Side-chain replacements in a minibinder for FMN reductase

Target, an FMN reductase from Streptosporangiales: MNIVTVVGNPRTGSRTLAAAVAATEAVAARLGQDCQRDVVDLSALGPVLLDTRAHAGLEVALELVRGAHLAVIASPTYKATYTGLLKAFLDRLPPGALAGRTALPVLVMGDPRHALAVEVHFRPLLLELGASVPTPGLALLESDLPGGPALAAWADLVVPQIPLGEEALR

Starting binder, 63 residues: MKEELEKLTKESLYAYLKVAVKQYGVEVDNPDDIDGIDIDENLALFYKAYQLIKDISIIKVIR

Folding the sequences together gives this model.
Amino acid sequence: MNIVTVVGNPRTGSRTLAAAVAATEAVAARLGQDCQRDVVDLSALGPVLLDTRAHAGLEVALELVRGAHLAVIASPTYKATYTGLLKAFLDRLPPGALAGRTALPVLVMGDPRHALAVEVHFRPLLLELGASVPTPGLALLESDLPGGPALAAWADLVVPQIPLGEEALR
Amino acid sequence: MKEELEKLTKESLYAYLKVAVKQYGVEVDNPDDIDGIDIDENLALFYKAYQLIKDISIIKVIR
């Protein structure tokens, strides 16, 4: 089984990256020890995503996301939703690219009034891409990072909903 | 070269090769079934694909 973690924060070394990695580890620990894990940090792709020319690094990242059995997709909350950077990356995927895949949305917020943004904005995006999206999504307050008990409780809820798939993607 | 490739996931190696075939014209016997190519029997091919792309890749392996 392979897990791809996508981090939609425009800044390198972000707390969102740390939270995304912790969420992936919590899920992987509940799935067993045989999870191959890759991280796609979109902070390096900002200029590339505004460029119309082909970029091999972007294409490799897209191939990994399309091929993943499980995707953990994380973003800080900008303007009550995921970042424009994350959306620009996901817009490069073909229609239905996540069909037959499981996606776990992770939204990091600075204000608890955004607690439902993961359900209202992020879930519909992942469903549009064709993913199966276990409930609930993960909404983490910045002050609680890297996640602690809330992250563990969330992992307990979502892992049983992840299909164990017969074969890792080829 | 084998040591370097063993630090990568199998999924990353196939992703590098798919992009190398598509964007750099790397030749393979069956471009429609790159996932079927055995990595250990084709180390030089996968290494070539990785070397073409590695400096611009944003993929990190977590252990």
């Amino acid at each position: 089984m392979n897990i791809v973690t996508v981090v939609g924060n425009p800044r390198t070394g972000s707390r969102t990256l740390a939270a995304a990695v912790a969420a992936t580890e919590a899920v992987a620990a509940r799935l067993g020890q045989d999870c191959q894990r890759d991280v796609v940090d979109l902070s390096a792709l900002g200029p590339v995503l505004l460029d119309t020319r082909a970029h091999a690094g972007l294409e490799v990242a897209l191939e990994l996301v399309r091929g993943a059995h499980l995707a953990v997709i994380a973003s800080p909350t900008y303007k009550a939703t995921y970042t424009g950077l994350l959306k620009a990356f996901l817009d490069r995927l073909p229609p239905g690219a996540l069909a037959g895949r499981t996606a776990l949305p992770v939204l990091v917020m600075g204000d608890p009034r955004h607690a439902l943004a993961v359900e209202v904005h992020f879930r519909p995006l992942l469903l549009e891409l064709g993913a199966s999206v276990p409930t609930p999504g993960l909404a983490l307050l910045e002050s609680d990072l890297p996640g602690g008990p809330a992250l563990a409780a969330w992992a307990d809820l979502v892992v049983p909903q992840i299909p164990l798939g017969e074969e890792a993607l080829r | 070269m084998k040591e370097e490739l063993e630090k990568l996931t199998k999924e990353s190696l196939y992703a590098y090769l798919k992009v190398a075939v598509k964007q750099y014209g790397v030749e393979v016997d069956n471009p429609d079934d790159i996932d079927g190519i055995d990595i250990d029997e084709n180390l030089a091919l996968f290494y070539k694909a990785y070397q073409l792309i590695k400096d611009i890749s944003i993929i990190k392996v977590i252990r």

The site on the target has two parts. A helical surface presents nonpolar Ala56, Val60 and Leu64 beside acidic Glu59 and Glu63, and a neighbouring strand runs from Gln36 to Asp41. All structures and binding effects described here are computed, and none is measured. Each mutant is compared with the parent, the best design so far.

Does Val61→Leu give the binder better predicted affinity than the parent has?

Result: No, predicted affinity is about equal. In the binder's terminal loop, Val61 only grazes target Arg37 and Asp38, and leucine finds no lasting contact. Nearby contacts, including a backbone hydrogen bond from binder Ile62 to target Arg37, disappear at little apparent cost. The parent stays.

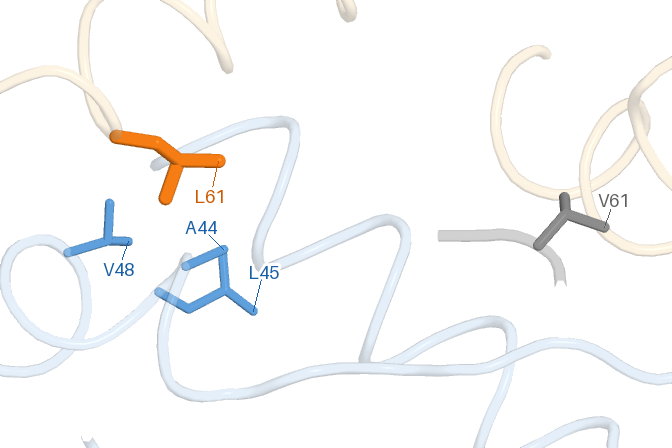
Val61→Leu near target Ala44, Leu45 and Val48, with the old binder laid onto the new pose, the old side chain gray, the new one orange and target residues blue. Here and below, any dashes link polar atoms that lie close in one sampled model; a bond that most other predictions lack is treated as absent in the text.

If the binder carried Thr9→Gly + Asp35→Trp, would its modelled binding get stronger?

Result: No, it is predicted to weaken. Both are binder loop positions: Thr9 rests against target Gln36 and hydrogen-bonds to target Asp38, while Asp35 makes no stable contact. The mutant cannot be placed reliably. Losing the threonine hydroxyl may matter, but either replacement could be responsible.

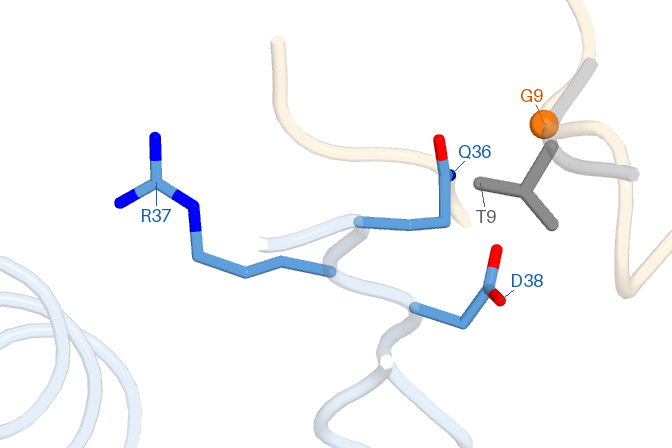
Thr9→Gly beside target Gln36, Arg37 and Asp38.

Is Ser12→Tyr + Ser57→Thr expected to make the binder bind better?

Result: No, it is predicted to bind far worse. Ser12, in the binder's second helix, hydrogen-bonds to target Asp38, and binder loop residue Ser57 brushes target Gly57. Tyrosine may be too bulky here, but the mutant's pose is uncertain and the two effects cannot be separated.

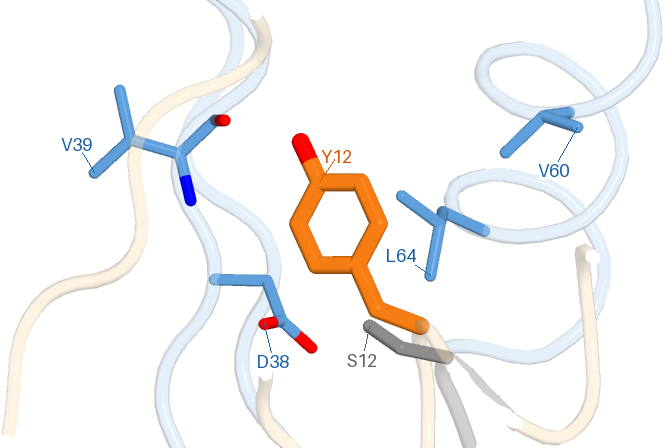
Ser12→Tyr with target Asp38, Val39, Val60 and Leu64.

Is there any predicted binding benefit from Val19→Met?

Result: None, it is a large predicted liability. From the binder's second helix, Val19 nestles against target Ala56, Glu59 and Val60. Methionine leaves no dependable pose, suggesting that this space suits a compact side chain better than a long one.

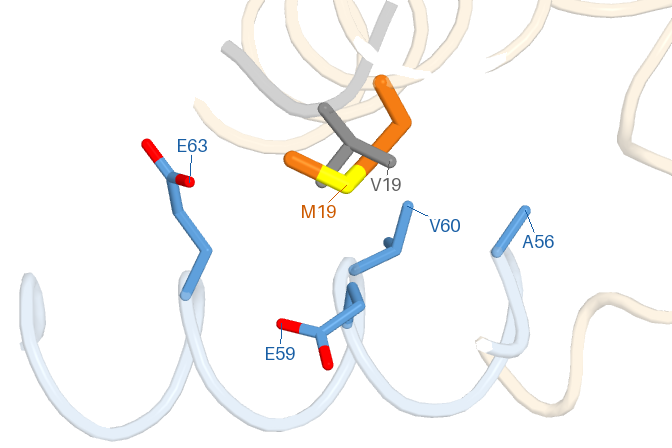
Val19→Met with target Ala56, Glu59, Val60 and Glu63.

Does Lys22→Arg + Ile56→Met give better computed affinity than the parent has?

Result: Yes, computed affinity is better. In the binder's second helix, Lys22 has no steady partner, whereas arginine forms a salt bridge with target Glu63. In its third helix, Met56 lies against target His55 and Ala56, as isoleucine does. Binder Ala15 also gains contact with target Glu63, while binder Ser12 loses its hydrogen bond. Charge pairing, more adaptable packing or both could explain the gain. Both replacements are carried forward.

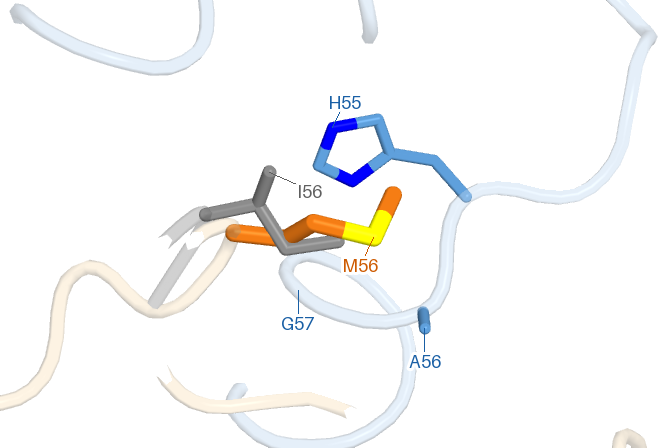
Ile56→Met beside target His55, Ala56 and Gly57.

If the binder carried Ile58→Pro, would its predicted binding get stronger?

Result: Yes, it is predicted to get much stronger. In the binder's terminal loop, Ile58 touches target Val40, Ala44, Leu45 and Ala61. Proline sits against target Val40, Leu45 and Gly57 and adds a backbone hydrogen bond with target Asp41. Binder Lys60 also settles against target Val39 and Asp41, though some contacts elsewhere are lost. Proline's ring restricts the backbone and may hold the loop in a shape that fits the target strand. This mutant becomes the parent.

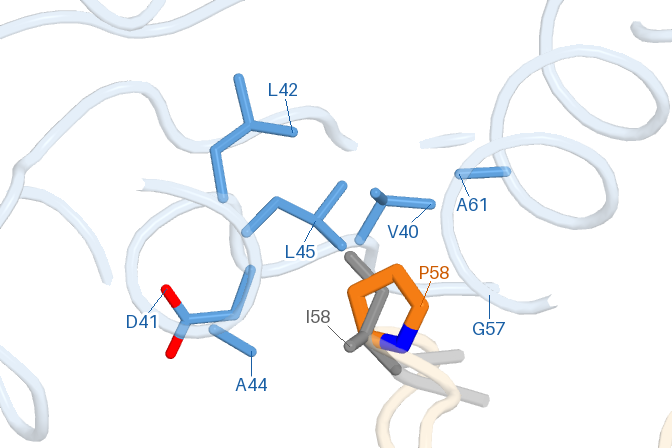
Ile58→Pro with target Val40, Asp41, Leu45 and Gly57.

Does Ile59→Val make the binder bind better in the model?

Result: Yes, predicted binding goes up. Binder loop residue Ile59 contacts target Val60 and Leu64, and valine keeps only the latter. A shorter side chain might let the loop seat more easily, but the contacts alone do not explain the gain. Val59 joins the parent.

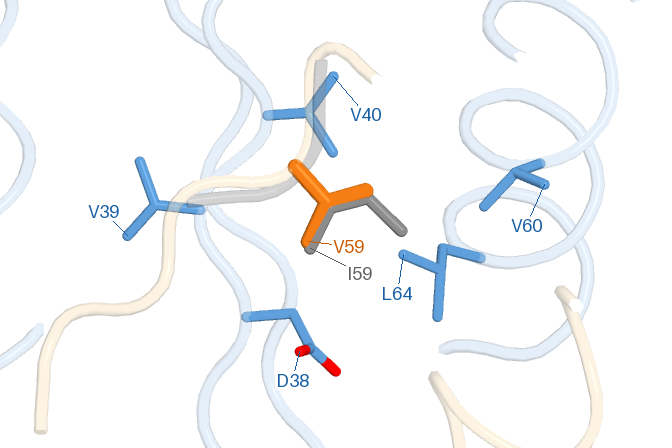
Ile59→Val with target Asp38, Val60 and Leu64.

Is any binding benefit expected from Tyr24→Gly + Ile53→Phe?

Result: None, the pair is a severe predicted liability. Binder Tyr24 and Ile53 meet target Ala56 from different helices, and Ile53 also reaches target Val60. Glycine gives up its contact, and phenylalanine keeps only target Ala56. The parent's hydrogen bonds from binder Gln23 and Ser12, the latter present again in this parent, also vanish. Poorer packing or a helix loosened by glycine may be responsible.

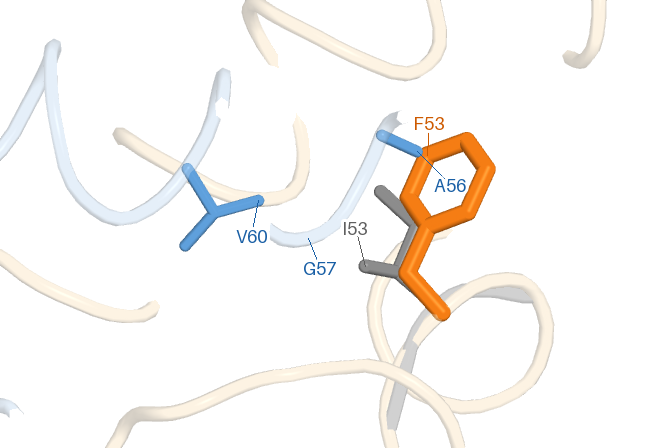
Ile53→Phe beside target Ala56, Gly57 and Val60.

Does Ser12→Asn + Met56→Asp give better predicted affinity than the parent has?

Result: No, predicted affinity is much poorer. Binder Asn12 touches target Leu64 instead of hydrogen-bonding to target Asp38. Binder Asp56 keeps contact with target His55 but loses target Ala56. The missing bond and a charge placed at a nonpolar contact could each contribute.

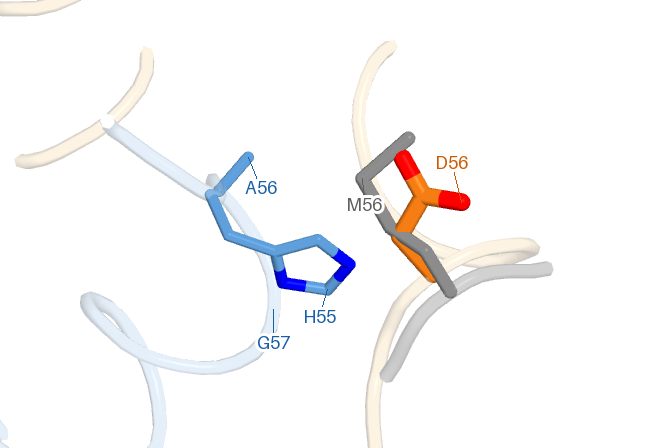
Met56→Asp beside target His55, Ala56 and Gly57.

If the binder carried Ser12→Thr + Ser57→Tyr, would its computed binding get stronger?

Result: No, it is predicted to weaken sharply. Binder Thr12 preserves the hydrogen bond to target Asp38. Binder Tyr57, replacing a serine that only skims the surface, contacts target Val40, Leu45, Gly57 and Ala61 and hydrogen-bonds to the backbone of target Asp41. However, binder Pro58 loses its hold on target Val40 and Asp41. The new contacts may displace better ones, although a cost from threonine cannot be excluded.

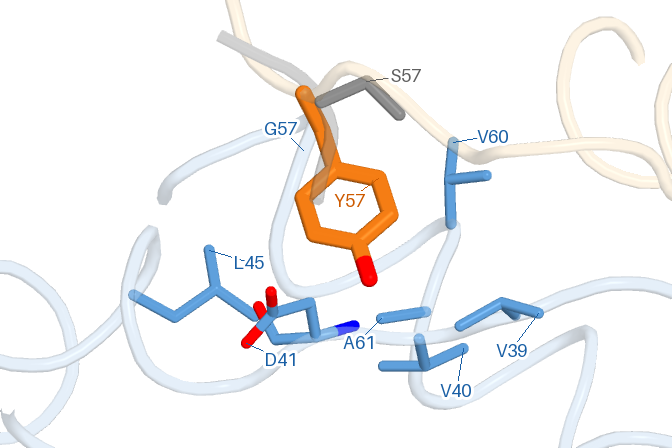
Ser57→Tyr with target Val40, Asp41, Leu45, Gly57 and Ala61.

Is Gln23→His predicted to make the binder bind better?

Result: No, predicted binding stays about the same. In the binder's second helix, Gln23 contacts target Ala56 and Glu59 and hydrogen-bonds to the alanine's backbone. Histidine lies along target Ala54, His55 and Ala56 and bonds to target Glu59 instead, apparently an even trade. The parent keeps glutamine.

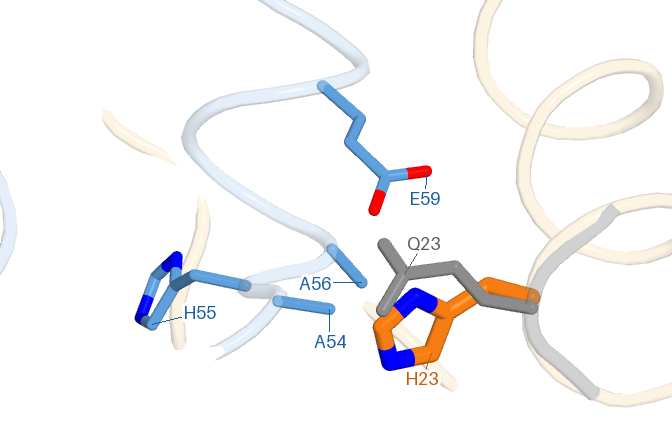
Gln23→His with target Ala54, His55, Ala56 and Glu59.

Is there any modelled binding benefit from Tyr16→Asp + Met56→Val?

Result: None, the modelled penalty is large. Tyr16, in the binder's second helix, covers target Val60, and binder Met56 meets target His55 and Ala56. The mutant has no reliable pose. Aspartate is a poor partner for a nonpolar surface and valine has less reach than methionine, so either may hurt.

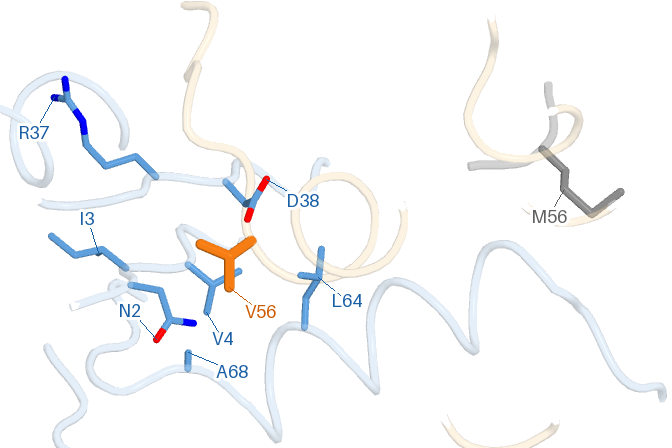
Met56→Val, with the mutant laid onto the parent's pose and target Asn2, Arg37, Asp38 and Leu64 drawn.

Does Glu11→Asn + Ala15→Phe give better modelled affinity than the parent has?

Result: No, modelled affinity is far poorer. Both positions lie in the binder's second helix. Glu11 rests on target Asn2 and Gln36, close to the like charge of target Asp38; asparagine removes that charge but makes only glancing contacts. Binder Phe15 adds target Glu63 to alanine's contact with target Leu64, while binder Val59 loses that leucine and binder Ser12 loses its hydrogen bond. Crowding by the ring, looser packing at position 11 or both may outweigh any relief of repulsion.

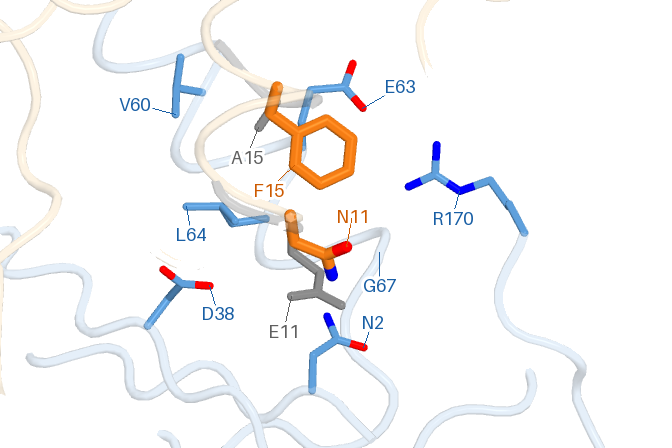
Glu11→Asn + Ala15→Phe with target Asn2, Asp38, Glu63 and Leu64.

If the binder carried Lys60→Arg, would its predicted binding get stronger?

Result: No, it is expected to stay about the same. At this binder loop position, both residues form a backbone hydrogen bond with target Val39 and a salt bridge with target Asp41. Arginine loses lysine's contact with target Leu17, but either positive side chain seems adequate. Lysine stays.

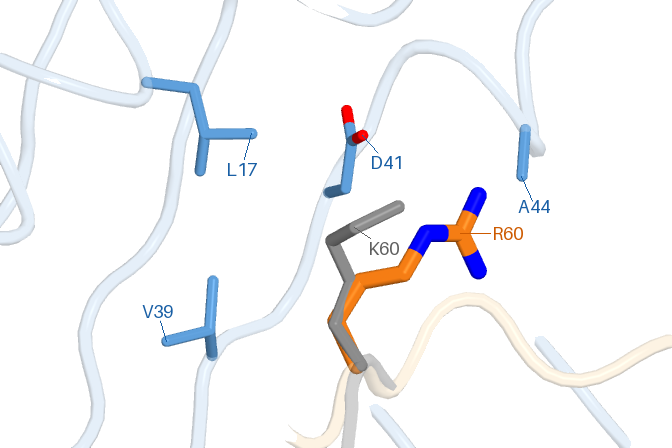
Lys60→Arg with target Leu17, Val39 and Asp41.

Does Arg22→Lys make the binder bind better in the model?

Result: No, computed binding is about unchanged. Binder Arg22 forms salt bridges with target Glu59 and Glu63. Lysine keeps neither, but binder Lys18 now pairs with target Glu63 and may compensate. This hints that Met56 supplies the earlier joint gain, although the parent has changed since. Arginine stays.

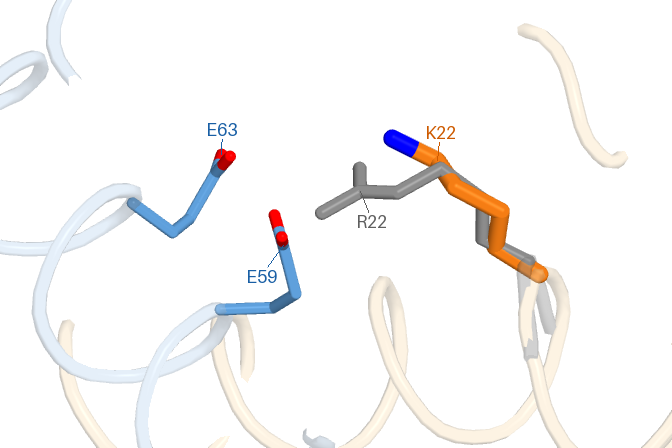
Arg22→Lys with target Glu59 and Glu63.

Is any binding benefit predicted from Tyr16→Phe + Pro58→Val?

Result: None, the pair is a major predicted liability. Binder Phe16 retains tyrosine's contact with target Val60. Binder Val58 keeps target Leu45 but loses target Val40, Gly57 and the backbone bond to target Asp41, and binder Gln23 lets go of target Ala56. The loop is a plausible cause, but the missing tyrosine hydroxyl is not tested separately.

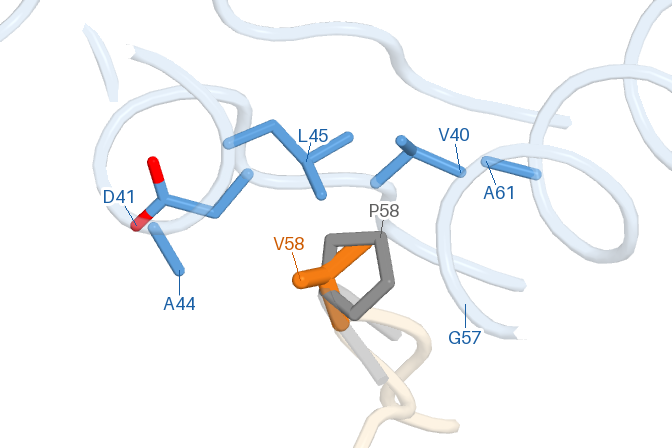
Pro58→Val with target Val40, Asp41, Leu45 and Gly57.

Does Pro58→Met give better predicted affinity than the parent has?

Result: No, predicted affinity is poorer. Binder Met58 keeps the backbone bond to target Asp41 and the contact with target Leu45, but exchanges target Val40 and Gly57 for target Leu58. Binder Ser12 also loses its hydrogen bond. The backbone bond alone therefore seems insufficient, and proline's shape or rigidity probably matters too.

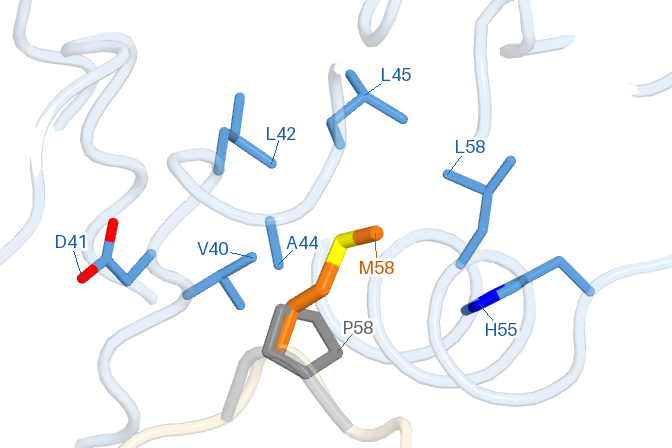
Pro58→Met with target Val40, Asp41, Leu45 and Leu58.

The best design overall carries Lys22→Arg + Ile56→Met + Ile58→Pro + Ile59→Val. It has a confidently modelled interface and is predicted to bind far better than the starting binder.

Its sequence: MKEELEKLTKESLYAYLKVAVRQYGVEVDNPDDIDGIDIDENLALFYKAYQLIKDMSPVKVIR

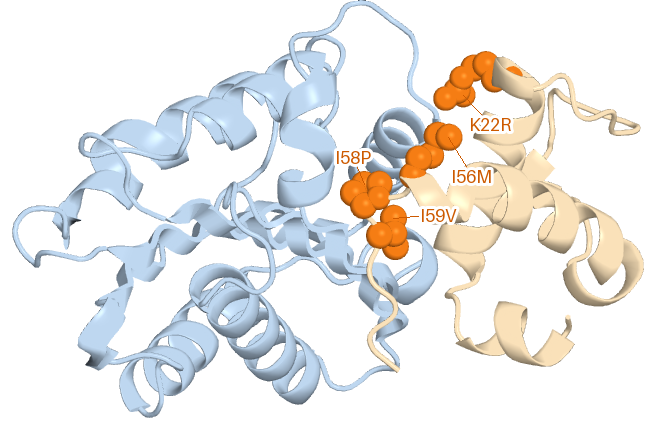
The whole final complex, with the target pale blue, the binder pale orange and side chains that differ from the start as orange spheres.

Along the target strand, the predictions favor a closely fitted binder loop: proline at 58, valine rather than isoleucine at 59, and lysine or arginine at 60, with backbone bonds to target Val39 and Asp41. Small hydroxyl side chains at binder positions 9 and 12 appear to suit target Asp38, though neither is tested alone.

Over target Ala56 and Val60 and their neighbours, the predictions favor compact valine at binder position 19, supported by Tyr16, Tyr24, Ile53 and Met56, for which the evidence comes from paired replacements. The polar rim is more tolerant, accepting arginine or lysine at binder position 22 and glutamine or histidine at 23. The predictions disfavor methionine at binder positions 19 and 58. With less certainty about each individual cause, they also argue against large rings at 12, 15, 53 and 57, acids at 16 and 56, and glycine at 9 and 24.